# Tuning a minibinder against a bacterial relaxase domain

The target is a bacterial protein containing a relaxase/mobilization nuclease domain, and the sequence used here may be just one domain of it.

Target sequence: MVLIKCKKCSDGFHSNYLYNALDYLHDKEKQLHLGGFGVDPYDLDKTYKQMQFVKNYFHKTQENPLIHFIISFGDEVRKYEKAKAYAVLISTVFKCRYQLIWAVHQKKRGDSLFHIHIIINSVSFVDGKLYDSSKENLSKFCDEVERITGTGCRYYFAGYYSTDDV

Starting binder, 63 residues: MDEFYEFLYSIFNIEQIKELYEDAKKKDEKAALRFLRFVYKLKKAPTDEERNKLIEKYKKKLK

The target site combines a helical face bearing Gln50, Phe53, Val54, Tyr57 and Phe58, a stretch from Thr92 to Gln99, and nearby Phe37, Gly38, Phe125, Val126 and Asp127. The starting binder lays its first helix along the aromatic face, while its second and third helices reach Lys95, Cys96, Phe125 and Val126.

All structures here are computed, and every verdict on binding comes from a prediction of interface quality, with nothing measured. Each mutant is made from the running best and compared with it. Mutated residues belong to the binder, and the partners they contact belong to the target.

## F12L + A31D

Phe12, in a loop, rests against Phe37 and Phe125, while Ala31 in helix 3 grazes Arg97 and Val126. What happens with a smaller hydrophobe and a new acid?

The pair is predicted to be strongly deleterious. Leu12 keeps Phe37 but loses Phe125. Asp31 forms a salt bridge with Lys129 yet sits close to Asp127, so repulsion may add to the cost of lost packing.

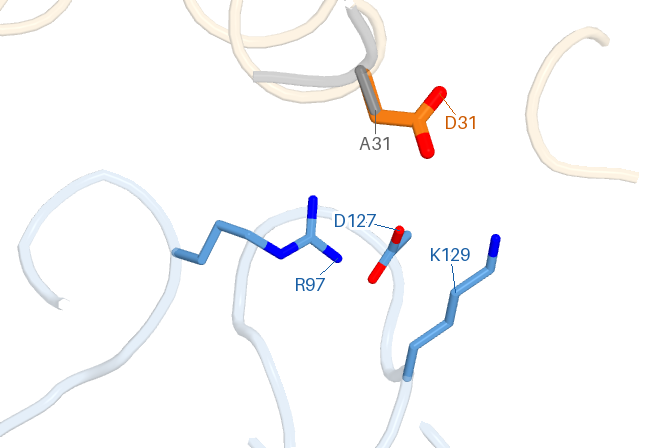
A31D beside the target's Arg97, Asp127 and Lys129, with the old side chain gray, the new one orange and target residues blue. Here and below, any dashes link polar atoms that lie close in one sampled model; only those that persist from model to model count as bonds in the text.

## L20E + A31Y

Leu20 in helix 2 packs against Lys95 and Cys96, and Ala31 makes only glancing contact. How do glutamate and tyrosine fare there?

The calculation disfavors them. Glu20 pairs with Lys95 and touches Phe37, and Tyr31 lies against Cys96 and Arg97. However, the binder's Leu8 and Phe12 both leave Phe125, and the new salt bridge may not repay that loss.

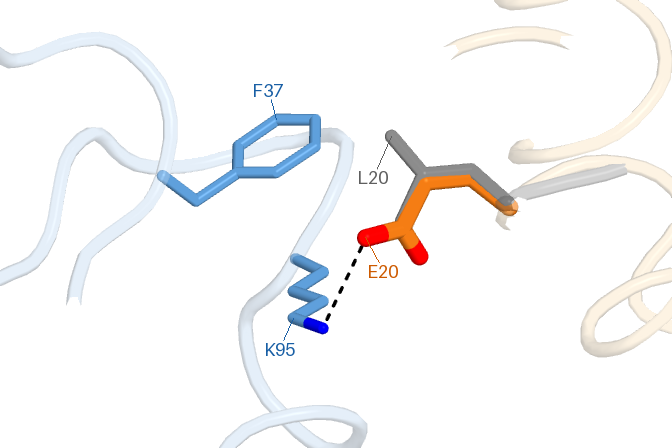
L20E with the target's Phe37 and Lys95, the old binder overlaid on the new pose.

## L8V + F35Y

Leu8 in helix 1 touches Phe125, and Phe35 in helix 3 covers Phe125 and Val126. Do these conservative mutations matter?

They are computed to be unfavorable. Tyr35 preserves the ring's contacts, but Val8 has no lasting partner. Valine is probably too short to reach, although the added hydroxyl at 35 could also carry a cost.

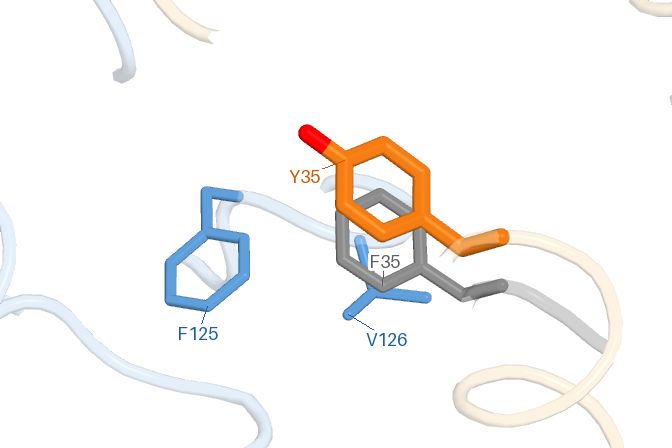
F35Y next to the target's Phe125 and Val126.

## E3P + F12M

Glu3, at the beginning of helix 1, leans on Phe53, and Phe12 meets Phe37 and Phe125. What do proline and methionine bring?

This mutant is predicted to be beneficial and becomes the running best. Pro3 only brushes Phe53, Met12 keeps just Phe37, and the binder's Leu20 gains Phe37. These contacts do not clearly explain the gain. Proline often suits a helix's first turn, and flexible methionine may let its neighbors settle.

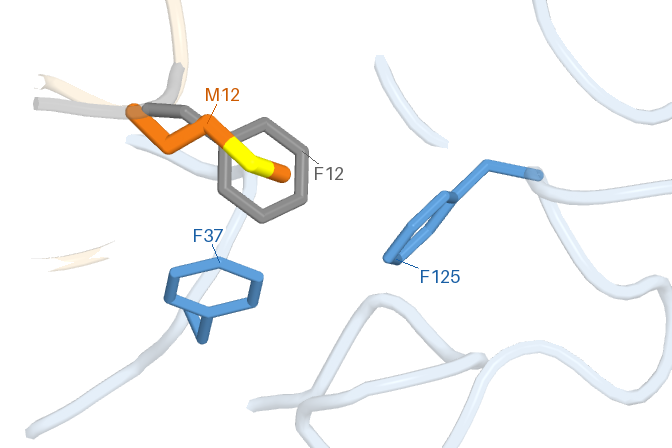
F12M with the target's Phe37 and Phe125.

## L8F + E29D

Leu8 lies against Phe125, while Glu29, in a loop, hardly reaches Arg97. What follows from enlarging one and shortening the other?

The calculation favors the pair, and both mutations are carried forward. Phe8 spans Val54 and Phe125, and Asp29 packs against Arg97 and forms a salt bridge with it. The binder's Ala24 replaces Ala32 against Cys96. Fuller hydrophobic packing and a better-placed charge may both contribute.

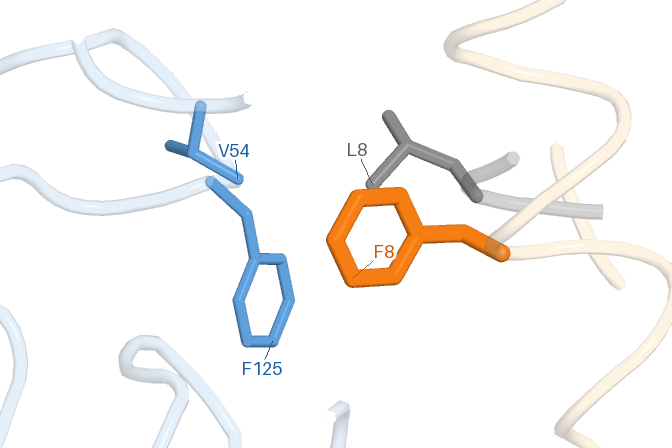
L8F with the target's Val54 and Phe125.

## F4L + F7Y + M12A + K59R

In helix 1, Phe4 nestles among Phe53, Val54, Tyr57, Phe58 and Phe125, and Phe7 meets Gly38, Gln50 and Phe53. Met12 touches Phe37, and Lys59 in helix 4 skims Tyr57. How does this combination perform?

It is computed to be highly unfavorable. Leu4 retains only Tyr57 and Phe58, Ala12 still touches Phe37, and Arg59 has no steady partner. Tyr7 adds hydrogen bonds to Gln50 and the Gly38 backbone, but these apparently cannot offset the thinner packing.

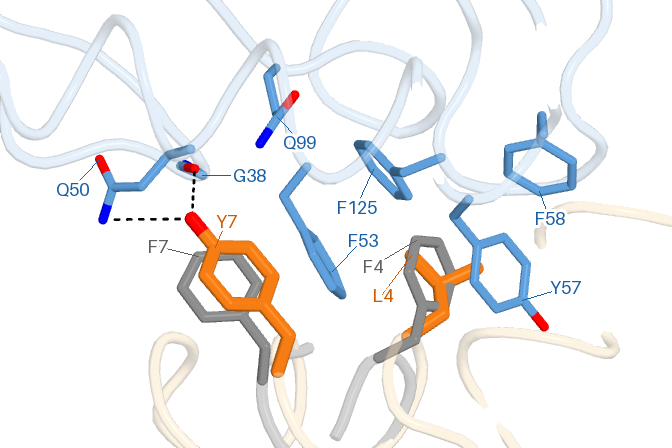
F4L and F7Y among the target's Gly38, Gln50, Phe53, Tyr57, Phe58, Gln99 and Phe125.

## P3G + I11F + A31Y + A32R

All these positions make light contact: Pro3 with Phe53, Ile11 with Gly38, Ala31 with Arg97, Val126 and Asp127, and Ala32 with Cys96, Arg97 and Val126. What comes of a glycine and three bulkier residues?

The calculation strongly disfavors the mutant, and the pose shifts. Phe11 reaches Gln50 and Phe53 and Arg32 meets Val126, while Gly3 and Tyr31 hold nothing. The binder's Phe8, Leu20 and Ala24 lose contacts, suggesting that added bulk displaces the existing fit.

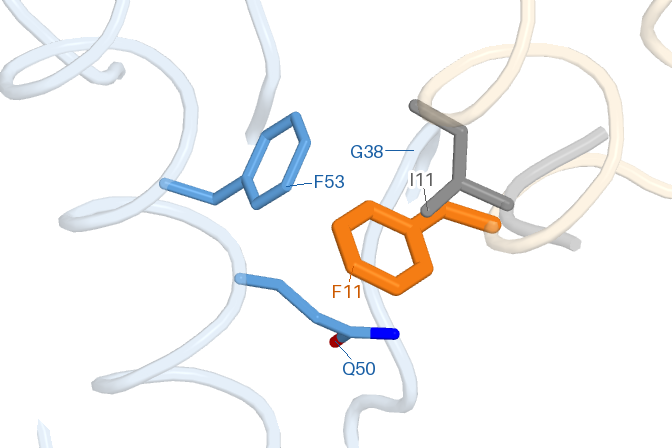
I11F near the target's Gly38, Gln50 and Phe53, the old binder overlaid on the new pose.

## Q16G + D29Y

Gln16 in helix 2 has no regular target partner, and Asp29 pairs with Arg97. What do glycine and tyrosine do here?

The effect is predicted to be severely deleterious, and no reliable pose emerges. New contacts therefore cannot be read, but tyrosine cannot form the salt bridge, and glycine may weaken the helix.

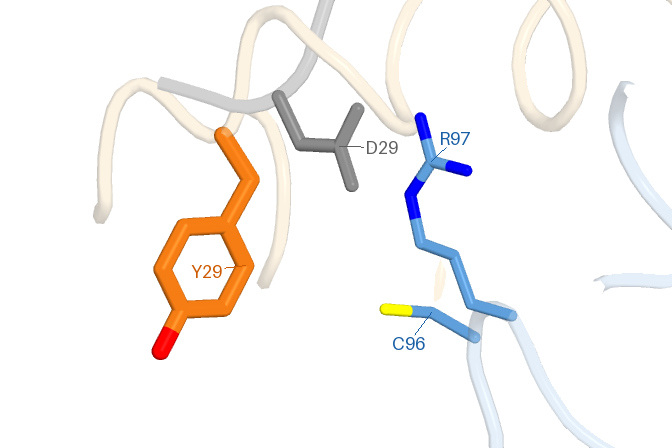
D29Y near the target's Cys96 and Arg97, the mutant overlaid on the earlier design's pose.

## D2E + F4P + M12F + P46N

Asp2 grazes Tyr57, Phe4 fills the aromatic patch, Met12 touches Phe37, and Pro46 sits in a loop without target contact. Where does changing them together lead?

The result is computed to be very unfavorable. Phe12 regains Phe125, but Pro4 holds only Phe53, and neither Glu2 nor Asn46 engages the target. Removing the ring at 4 is the likeliest cause, though it is not isolated.

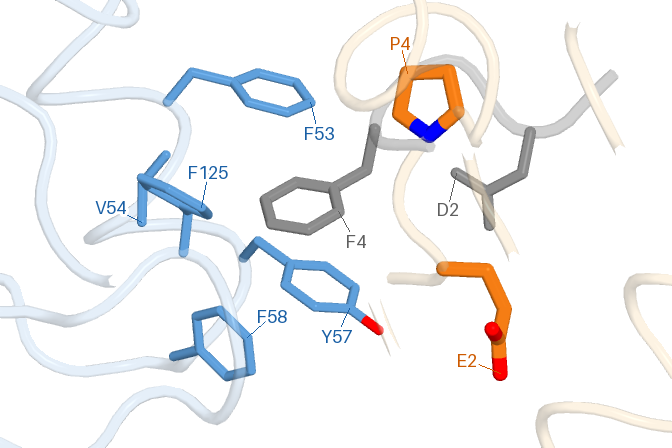
F4P and D2E with the target's Phe53, Val54, Tyr57, Phe58 and Phe125.

## F4H + Y5F + D23L + L33I

Next to Phe4 and its aromatic patch, Tyr5 rests on Tyr57. Asp23 in helix 2 skims Thr92, and Leu33 in helix 3 has no target partner. How are these replacements received?

They are predicted to be neutral, so the running best stands. His4 keeps most of the old packing and hydrogen-bonds to the Phe125 backbone, suggesting that a similarly sized ring can serve. Phe5 loosens from Tyr57, Leu23 settles on Thr92, and Ile33 stays uninvolved.

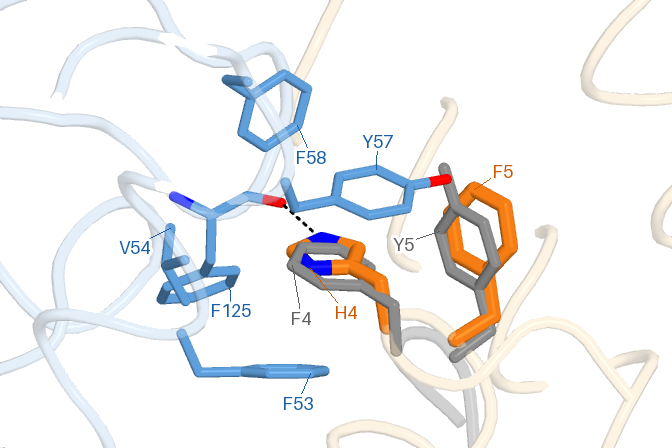
F4H and Y5F with the target's Phe53, Val54, Tyr57, Phe58 and Phe125.

## F8M + L20I + K27L + A31R

Phe8 spans Val54 and Phe125, and Leu20 meets Phe37, Lys95 and Cys96. Lys27 in helix 2 hydrogen-bonds to the Val93 backbone, and Ala31 lies near Asp127. What is the net effect of mutating them all?

The calculation disfavors it. Ile20 keeps the same partners, and Leu27 trades the hydrogen bond for packing on Val93 and Glu144. Met8 loses Val54, while Arg31 pairs with Asp127 but approaches the like-charged Lys129. Either of those drawbacks could matter.

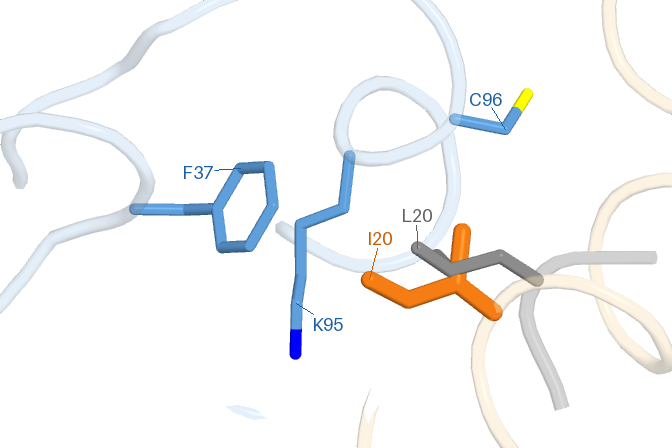
L20I with the target's Phe37, Lys95 and Cys96.

## P3Y + Y58M

Pro3 brushes Phe53, and the binder's Tyr58, in helix 4, just reaches Val126. What happens with tyrosine at 3 and methionine at 58?

This pair is predicted to be deleterious. Tyr3 makes no firmer contact than proline, Met58 has no steady partner, and the binder's Ala24 leaves Cys96. These small changes explain little, so effects on the binder's own fold are possible.

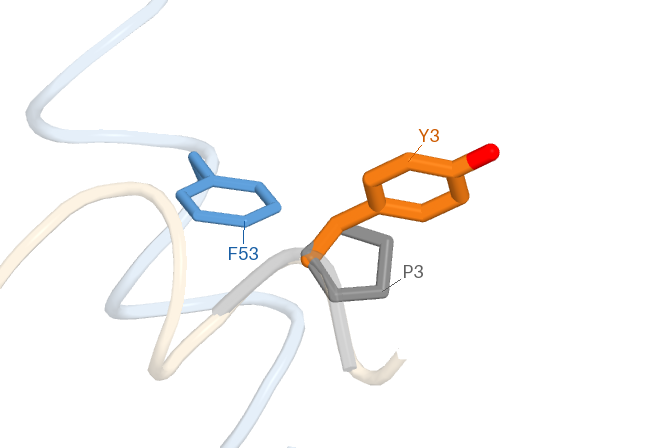
P3Y beside the target's Phe53.

## F7W + K27N

Phe7 lies against Gly38, Gln50 and Phe53, and Lys27 bonds to the Val93 backbone. How do a larger ring and a shorter polar residue compare?

They are computed to be unfavorable. Asn27 keeps the hydrogen bond, while Trp7 moves onto Val54 and Gln99, retaining Phe53. The binder's Phe8 loses Val54, so tryptophan may be crowding its neighbor.

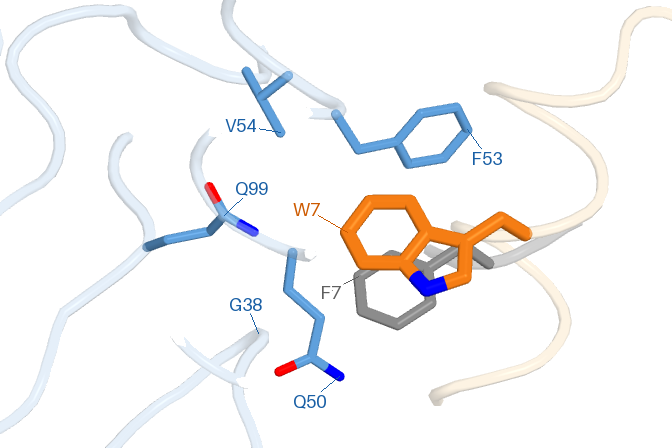
F7W among the target's Gly38, Gln50, Phe53, Val54 and Gln99.

## D2E + I17V + D23L + F38L

Asp2 and Asp23 lightly touch Tyr57 and Thr92, respectively. The binder's Ile17 in helix 2 and Phe38 in helix 3 have no lasting target contact. What does this set do?

It is favored by the calculation and becomes the running best. The longer Glu2 hydrogen-bonds to Tyr57, and Leu23 packs against Thr92, probably suiting its methyl group. Val17 and Leu38 remain off the interface. D2E and D23L each appeared earlier without a net gain, so neither earns sole credit.

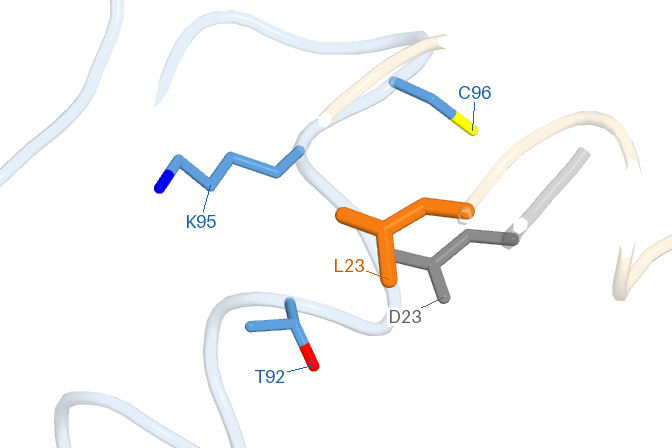
D23L with the target's Thr92, Lys95 and Cys96.

## F8P + N13T + K27L + L42M

Phe8 packs against Val54 and Phe125, and Lys27 bonds to Val93, whereas Asn13 in a loop and Leu42 in helix 3 lack target partners. How does the interface respond?

The mutant is predicted to be deleterious, and its pose shifts. Pro8, Thr13 and Met42 make no steady contact, and Leu27 only skims Thr92 and Cys96. The binder's Phe7 takes over Tyr57 and Phe58 from Phe4, plausibly because proline distorts helix 1.

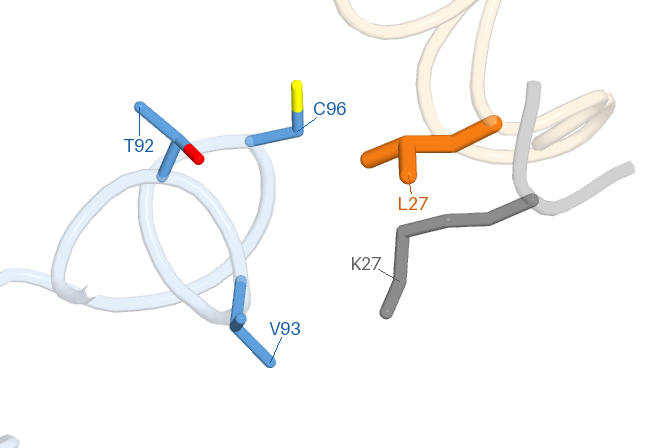
K27L with the target's Thr92, Val93 and Cys96.

## E2D + K27F

Glu2 hydrogen-bonds to Tyr57, and Lys27 to the Val93 backbone. What do aspartate and phenylalanine change?

The pair is predicted to be neutral and is not kept. Both bonds disappear, with Asp2 merely grazing Tyr57. Phe27 packs against Val93 and Glu144, and the binder's Lys26 gains a salt bridge to Glu144, which may compensate.

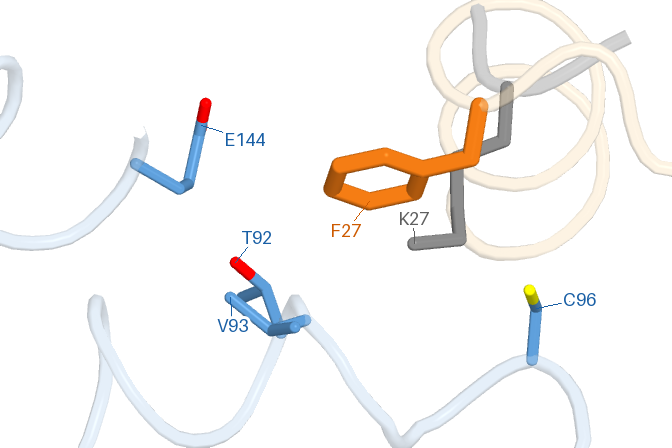
K27F with the target's Thr92, Val93, Cys96 and Glu144.

## E2L + F4Y + A32M + Y58F

Glu2 bonds to Tyr57, and Phe4 occupies the aromatic patch. Ala32 brushes Cys96, Arg97 and Val126, and the binder's Tyr58 brushes Val126. What do these mutations produce?

They are computed to be strongly unfavorable, leaving no trustworthy pose. Tyrosine may be too long for the Phe4 site, or methionine too large at 32, but no contacts are available to settle the cause.

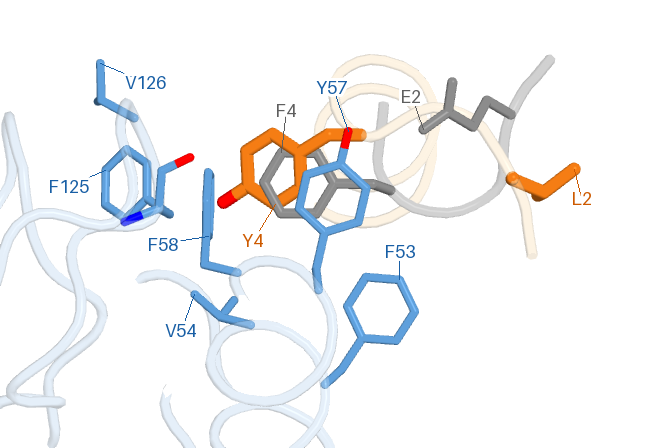
F4Y and E2L with the target's Phe53, Val54, Tyr57, Phe58, Phe125 and Val126.

## F8W + K27M

Phe8 bridges Val54 and Phe125, while Lys27 holds the Val93 backbone. How do tryptophan and methionine perform?

The calculation finds them neutral, leaving the running best in place. Trp8 gives up Val54 but spreads across Phe37, Gly38, Gln99 and Phe125, and Met27 lightly touches Val93 and Cys96. Position 8 seems to have room for a larger aromatic ring.

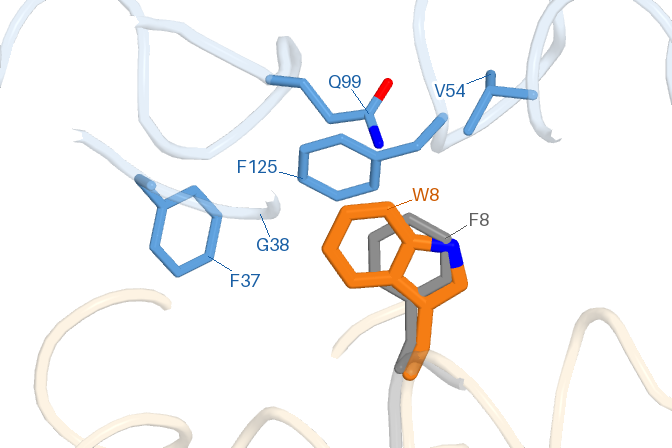
F8W among the target's Phe37, Gly38, Val54, Gln99 and Phe125.

## E2M + Y58I

Glu2 bonds to Tyr57, and the binder's Tyr58 sits at the edge of Val126. What happens when both become aliphatic?

The calculation heavily disfavors this mutant. Neither Met2 nor Ile58 keeps a target contact. Losing the hydrogen bond alone seems insufficient, since the mutant with Asp2 was neutral without it. The acid at 2 or the structural role of Tyr58 may matter more.

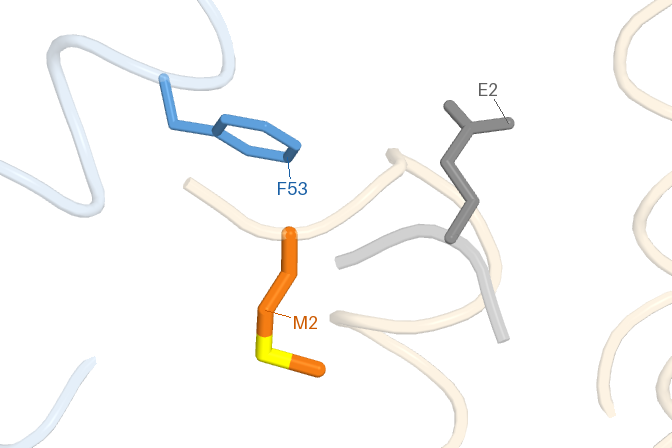
E2M with the target's Phe53, the old binder overlaid on the new pose.

## What this target wants from a binder

The overall best design carries D2E + E3P + L8F + F12M + I17V + D23L + E29D + F38L. It is predicted to be much more favorable than the start, with a confidently modelled interface.

Final binder sequence: MEPFYEFFYSIMNIEQVKELYELAKKKDDKAALRFLRLVYKLKKAPTDEERNKLIEKYKKKLK

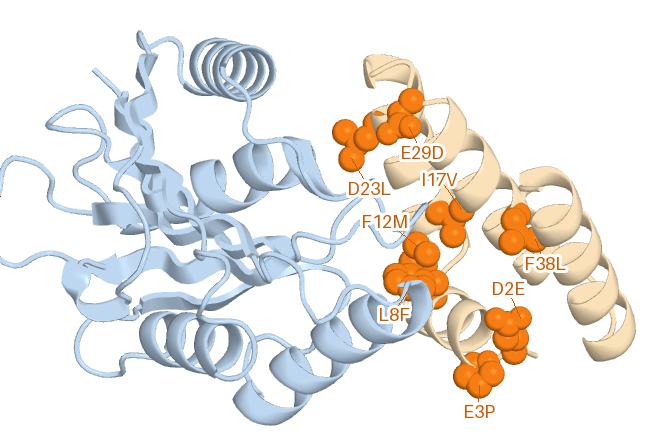
The whole final complex, with the target pale blue, the binder pale orange and side chains that differ from the start as orange spheres.

The predictions favor an aromatic core on the binder. Phe4 sits among the target's Phe53, Val54, Tyr57, Phe58 and Phe125, Phe7 covers Gln50 and Phe53, Phe8 bridges Val54 and Phe125, and Phe35 covers Phe125 and Val126. Histidine at 4 and tryptophan at 8 appear tolerated.

Around this core, the predictions favor nonpolar binder residues: Met12 and Leu20 at the target's Phe37, Leu23 at Thr92 and a small Ala24 at Cys96. Acids suit the edges, with Asp29 facing the target's Arg97 and position 2 near Tyr57. Binder position 27 is more permissive, accepting a backbone hydrogen bond or nonpolar contact near Val93.

The disfavored mutants suggest avoiding proline or aliphatic residues at binder positions 4 and 8, larger rings at 7, bulk or charge at 31 and 32, and replacement of Tyr58. Because every mutant combines mutations, these preferences remain inferences from the predictions.